Nanobody design against a Campylobacterales Panacea domain protein

The target is the antitoxin SocA-like Panacea domain-containing protein from Campylobacterales.

Target sequence, possibly one domain of the protein: MEAMEIAKYFLFLARNREAGNTISNLKIQKMLYYAQGYSLCLFEKPLFSDRIEAWKHGPVVKTIYKQFKKYGLDSISFDELSNFNTDSIANNKEIQELLVFIFNKYGSMSA

Starting nanobody, numbered sequentially rather than by an antibody scheme: QVKLQESGGGLVQPGGSLRLSCASSVPLSDLFYMGWYRQAPGKQRELVAGILLGGTTTYADSVKGRFTISRDDAKNTVFLQMNSLTTEDTAVYYCNANDIDGEPGELYWGQGTQVTVSS

In silico complex, binder last:
């Protein structure tokens, strides 16, 4: 599975959350890191094939950084979801349950 | 802090069935994941089956259709029903769990229970 699909699913969850939750590039990167960690530890397989790099401010998936760097430290626009289809994740209950858990645990944490 | 106790292992003939139990010292709602792993002599430990807090299950291809993982929240226990056993299922079976508040790599393990499939 590609990291961009997972990142957009987190953005989708943020859009649907009560009180108009927002999500930054930095928070997306943190949630991707934890999602990969859980998959490797619990299911003994990577969730996504994209490489996680060690950067000054933490772990980064380069393709996600390049896509969302235009927002800087601000919230990512929900327009990024304009052609996003949730069915591949919704039809994989193992992945869906993990991503919802990650989002609920880490998605509301400040910095 | 989380203690896991496996039971139900033993000697069984090929084609037979066994039911493994994993009792948790804490409510199952405190655990995001519980799973069964097995290790045969000279082999690496491998995933057999897992169950998430929300009820989602996963199985290794080698046991799919023959094994069923389930949970009983009232008994703080996870079960592994093993049917149509073959000699290739002979191993020590370990239960593990991840605390909902813990780190990804923070797993608790039981001591294991021996399953031997032999004629």

All structures and binding effects here are computed, and would need experiments to confirm them.

G55L, in CDR2, is predicted to bind worse than the starting design. Gly55 only grazes the target's Glu97, and leucine does no more. The larger side chain gains nothing, though the contacts do not explain the loss.

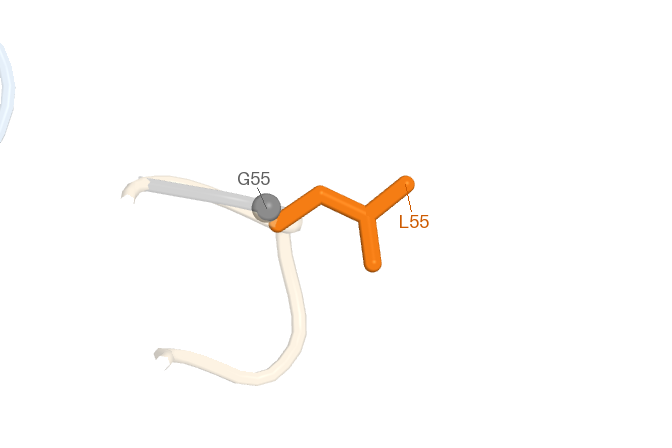
G55L has no target residue near enough to draw; in the close-ups, old side chains are gray, new ones orange and target residues blue. Only one of the repeated predictions is pictured each time, with dashes for its possible hydrogen bonds; the description keeps to bonds found in a majority of the models.

F32G + L52P is predicted to bind far worse, and the complex cannot be modelled reliably. In the starting design, Phe32 of CDR1 rests against the target's Leu42, Leu98 and Phe101, while Leu52 of CDR2 lies against its Phe43 and Glu97. Glycine removes the ring from a hydrophobic patch and proline constrains the backbone, so either could be responsible.

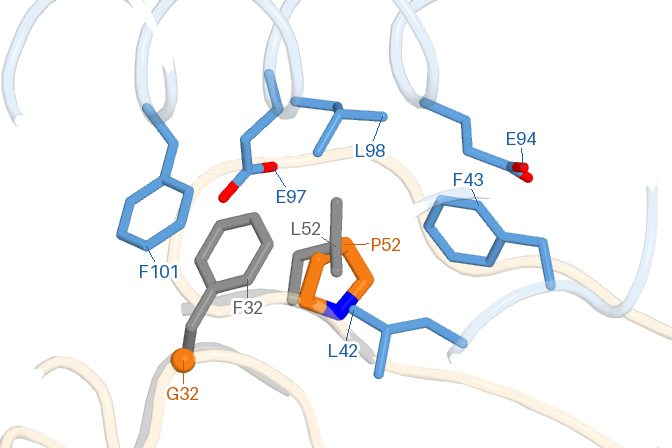
F32G + L52P, laid onto the earlier pose, with target Leu42, Phe43, Glu97, Leu98 and Phe101.

L52N + L53G is also predicted to bind far worse, with no dependable placement on the target. Asparagine puts a polar amide where leucine met the target's Phe43. Leu53 only brushes the target's Glu97, but glycine there may loosen CDR2.

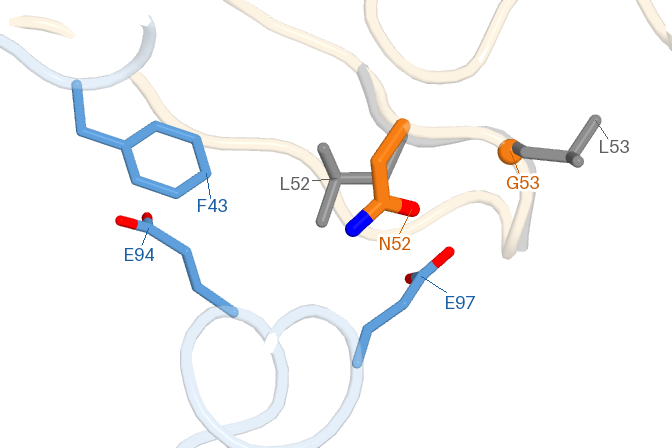
L52N + L53G, laid onto the earlier pose, with target Phe43, Glu94 and Glu97.

F32V + G54D is predicted to bind worse, and in a different pose. Val32 leaves the hydrophobic patch to pack against the target's Tyr33 and form a backbone hydrogen bond with it. Gly54 had a backbone hydrogen bond to the target's Glu97, whereas Asp54 bonds to and lies against the target's Tyr34. Both a smaller anchor and an added negative charge beside Glu97 could disfavor the original pose.

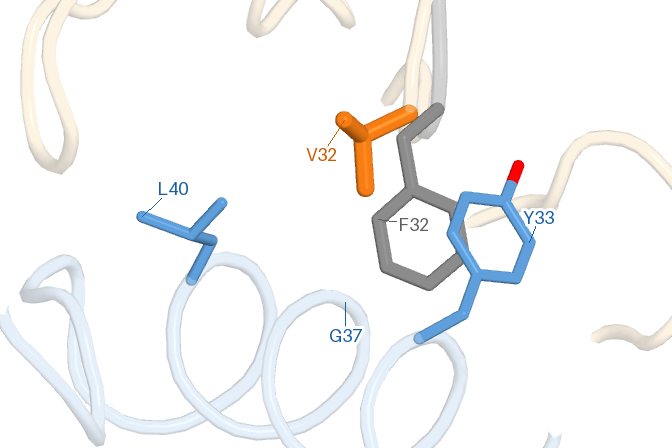
F32V, with the old binder laid onto the new pose, near target Tyr33, Gly37 and Leu40.

With L52I + G102N, the nanobody is predicted to bind far worse and its position becomes uncertain. Isoleucine alters the shape presented to the target's Phe43 and Glu97. In CDR3, Gly102 made backbone hydrogen bonds to the target's Tyr38 and Lys105, a close approach that a side chain might obstruct. This variant cannot separate the two effects.

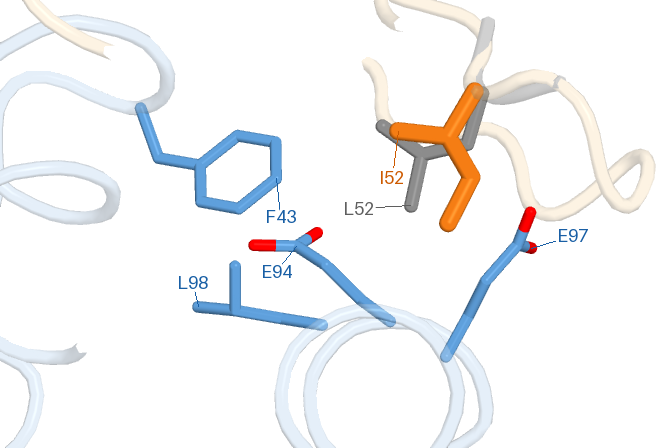
L52I, laid onto the earlier pose, with target Phe43, Glu94, Glu97 and Leu98.

T56S + I100V is predicted to bind better and becomes the best design so far. Like threonine, Ser56 in CDR2 packs against the target's Glu94 and hydrogen-bonds to Glu97 through both backbone and side chain. It trades packing against the target's Lys93 for a hydrogen bond to that residue's backbone, and adds packing against Glu97. Val100 in CDR3 keeps its backbone bond to the target's Lys105 but no longer rests on Phe101. Losing a methyl group may let serine sit closer to the helix, although neither change is tested alone.

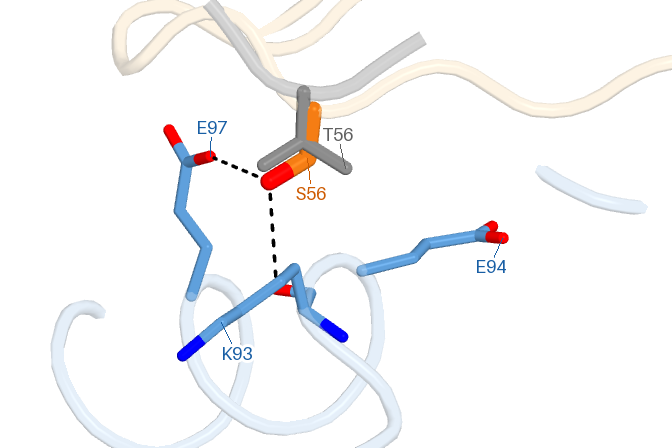
T56S with target Lys93, Glu94 and Glu97.

Y33I + G54H, made on this new design, is predicted to bind far worse and yields no trustworthy complex. The nanobody's Tyr33, in CDR1, covered the target's Leu42 and Phe43 and hydrogen-bonded to the Leu42 backbone. Isoleucine has neither its ring nor its hydroxyl, and histidine adds bulk where Gly54 approached the target's Glu97.

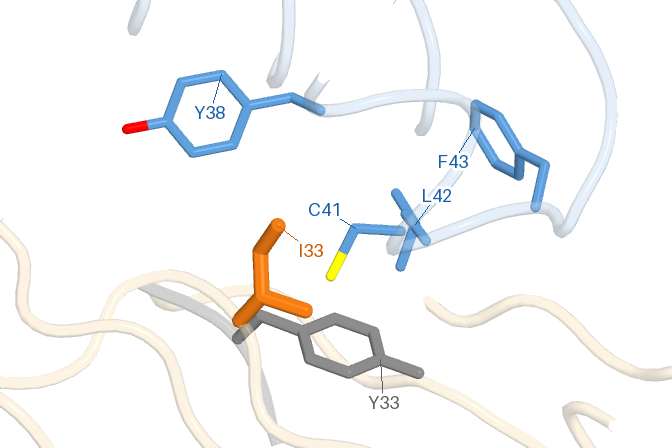
Y33I with target Tyr38, Cys41, Leu42 and Phe43.

Y33F + G55T is predicted to bind about as well as the best design so far, and is not kept. Phe33 loses the hydrogen bond but still covers the target's Leu42 and Phe43, suggesting that the ring matters more than the hydroxyl. Thr55, like glycine, hardly reaches the target's Glu97.

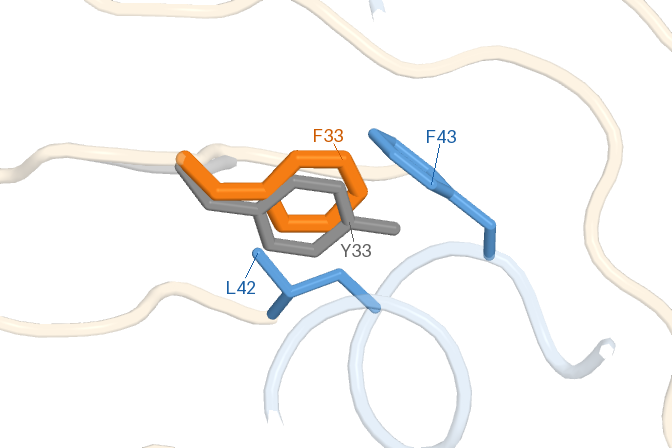
Y33F with target Leu42 and Phe43.

L52I alone is predicted to bind far worse, again without a reliable pose. It could therefore account for the earlier loss with G102N. Isoleucine is as hydrophobic as leucine but branches closer to the backbone, so the fit against the target's Phe43 and Glu97 appears to depend on shape.

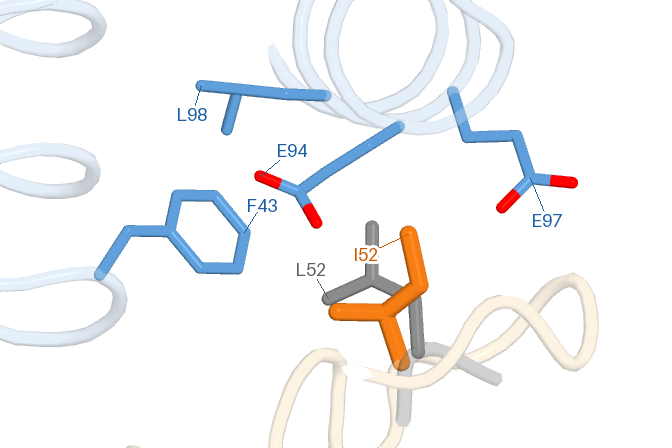
L52I with target Phe43, Glu94, Glu97 and Leu98.

G54N is predicted to bind far worse too, leaving the docking unresolved. Asparagine is uncharged, so repulsion cannot be the whole story at this position. Together with the aspartate and histidine variants, it suggests that the backbone bond to the target's Glu97 needs glycine's small size or conformational freedom.

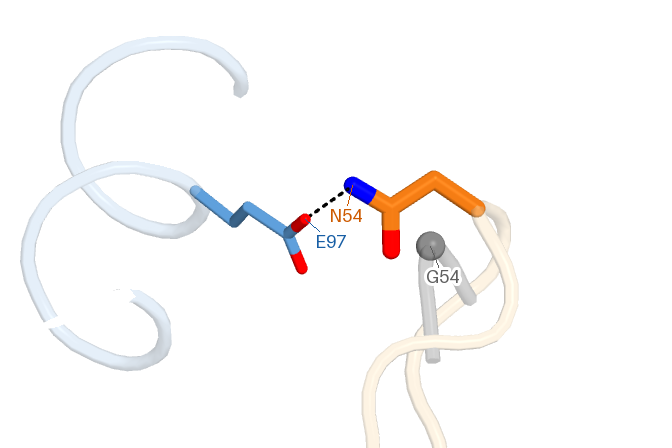
G54N with target Glu97.

For S56F + P104A, the prediction is far worse binding, with no credible arrangement of the pair. Phenylalanine replaces the small hydroxyl side chain nestled among the target's Lys93, Glu94 and Glu97 with a bulky ring. Alanine removes the proline ring that CDR3 laid against the target's Tyr34, Gly37 and Tyr38. Either loss could be enough.

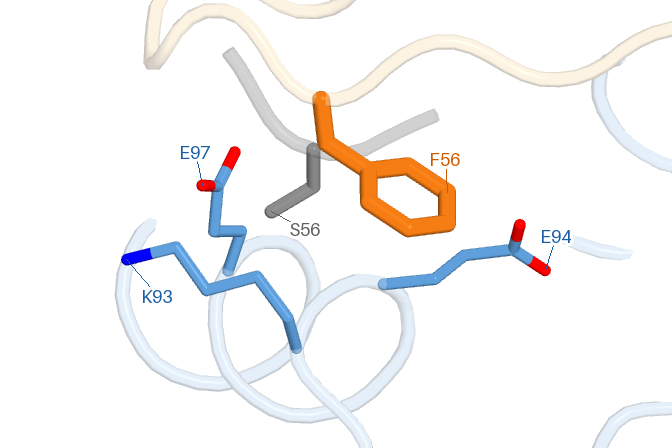
S56F with target Lys93, Glu94 and Glu97.

D30V + T58L is predicted to bind better, and both changes are carried forward. Position 30, in CDR1, has no consistent target contact before or after. In CDR2, Leu58 gives up threonine's hydrogen bond to the target's Glu94 and keeps its packing against Phe43. Elsewhere, Ser56 regains packing against the target's Lys93, while Asn98 in CDR3 loses contact with the target's Leu42. Leucine may suit the aromatic Phe43 better, but D30V could also contribute.

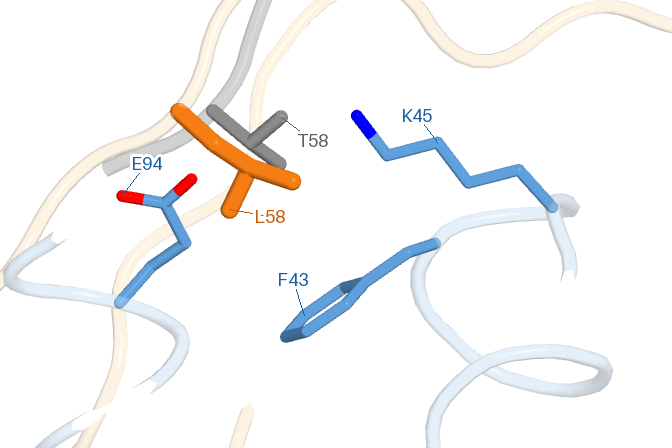
T58L with target Phe43, Lys45 and Glu94.

E103K + L107M, both in CDR3, is predicted to bind worse. Position 103 stays peripheral, skimming the target's Tyr38 but no longer Tyr34. Met107 presses against the target's Leu42, which leucine only grazed. However, the nanobody's Tyr33 and framework Tyr37 both lose their hydrogen bonds to the Leu42 backbone, with Tyr37 switching to the backbone of the target's Cys41. Phe32 also loses packing it had picked up against the target's Tyr38. The new contact may come at the expense of its neighbours.

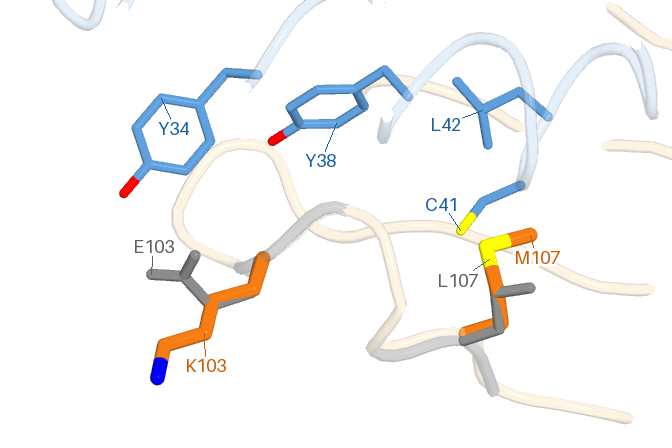
E103K + L107M with target Tyr34, Tyr38, Cys41 and Leu42.

E103G leaves predicted binding essentially unchanged and is not adopted. Glutamate made only glancing contact with the target's Tyr34 and Tyr38, and glycine is similarly marginal beside its Tyr38, Lys105 and Tyr106. This side chain appears dispensable.

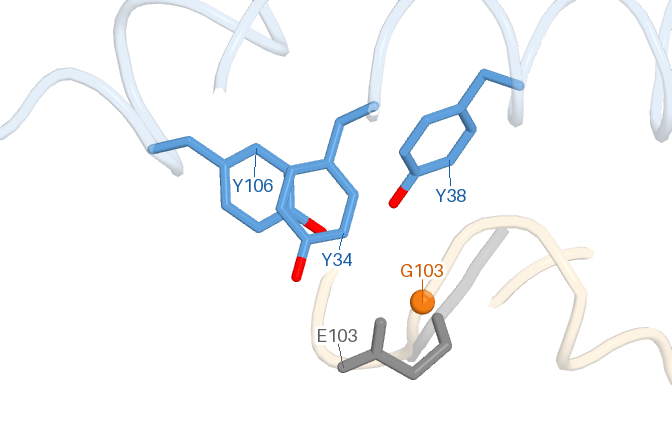
E103G with target Tyr34, Tyr38 and Tyr106.

E106D is likewise predicted to bind about the same and is not kept. This CDR3 position has no lasting target contact in either form, and the change preserves its charge.

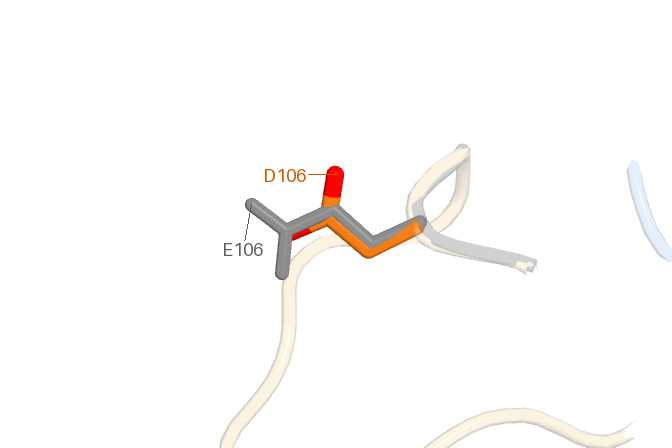
E106D, with no target residue near enough to draw.

F32L + L107V is predicted to bind far worse, and the model cannot place it with confidence. Leucine may be unable to span the target's Tyr38, Leu42, Leu98 and Phe101 as the flat ring of Phe32 does. Valine also shortens the side chain beside the target's Cys41 and Leu42, so the cause remains ambiguous.

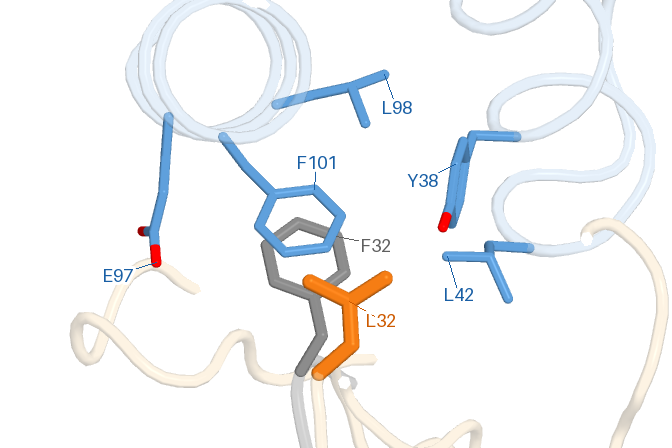
F32L, laid onto the earlier pose, with target Tyr38, Leu42, Glu97, Leu98 and Phe101.

L107E on its own is predicted to bind far worse. Glutamate still brushes the target's Cys41 but no longer Leu42. Asn98 recovers its contact with the target's Leu42, yet Phe32, Leu52 and Ser56 lose packing against the target's Tyr38, Glu94 and Glu97, respectively. A charge probably suits this hydrophobic edge poorly. Since the methionine and valine variants also lose ground, leucine's shape may help support the interface despite its slight direct contact.

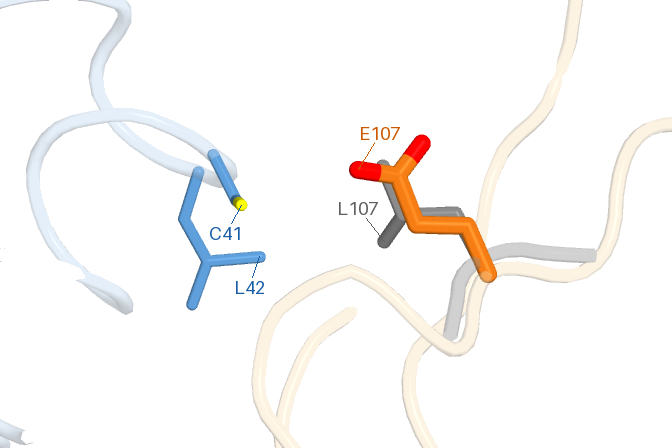
L107E with target Cys41 and Leu42.

D99P, in CDR3, is predicted to bind better and is kept. Neither aspartate nor proline makes steady contact with the target, but the nanobody's Tyr33 gains packing against the target's Phe43, and Asn98 again rests on Leu42. The benefit seems indirect, perhaps because proline holds the loop in a suitable shape.

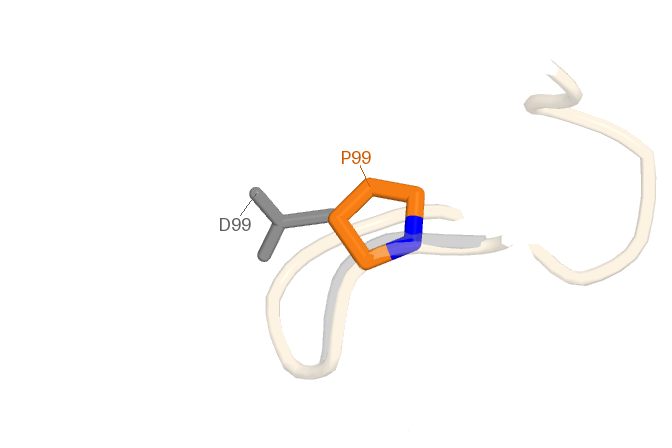
D99P, with no target residue near enough to draw.

The best design overall carries D30V + T56S + T58L + D99P + I100V. It is predicted to bind far better than the starting nanobody, and its interface is modelled with confidence.

Final sequence: QVKLQESGGGLVQPGGSLRLSCASSVPLSVLFYMGWYRQAPGKQRELVAGILLGGSTLYADSVKGRFTISRDDAKNTVFLQMNSLTTEDTAVYYCNANPVDGEPGELYWGQGTQVTVSS

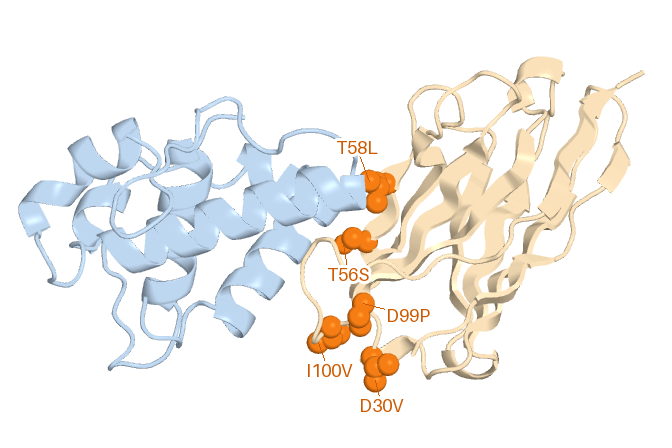
The final complex, with the target pale blue, the nanobody pale orange and side chains that differ from the start as orange spheres.

On this target, the predictions favor aromatic and leucine side chains over the hydrophobic patch around its Leu42 and Phe43. The nanobody supplies Phe32, which also reaches the target's Tyr38, Leu98 and Phe101, an aromatic ring at 33, and Leu58 against Phe43. In the framework, Tyr37 hydrogen-bonds to the target's Leu42 backbone, while Arg45 and Leu47 hold the target's Glu44 through a salt bridge and a backbone bond.

Along the target helix bearing Lys93, Glu94 and Glu97, the predictions favor leucine specifically at 52, glycine at 54 and a small hydroxyl side chain at 56, with the backbones of 53, 54 and 56 bonding to Glu97. In CDR3, Val100 and Gly102 bond through their backbones to the target's Lys105, Gly102 also bonds to its Tyr38, and Pro104 lies against its Tyr34, Gly37 and Tyr38. Proline at 99 and leucine at 107 appear to support this arrangement, while 103 and 106 tolerate the single changes tried.

The predictions argue against isoleucine at 52, an added side chain at 54, leucine at 55 and a negative charge at 107. Losing the ring at 32, 33 or 104, or adding bulk at 56, also looks unfavorable, although that evidence comes only from paired changes.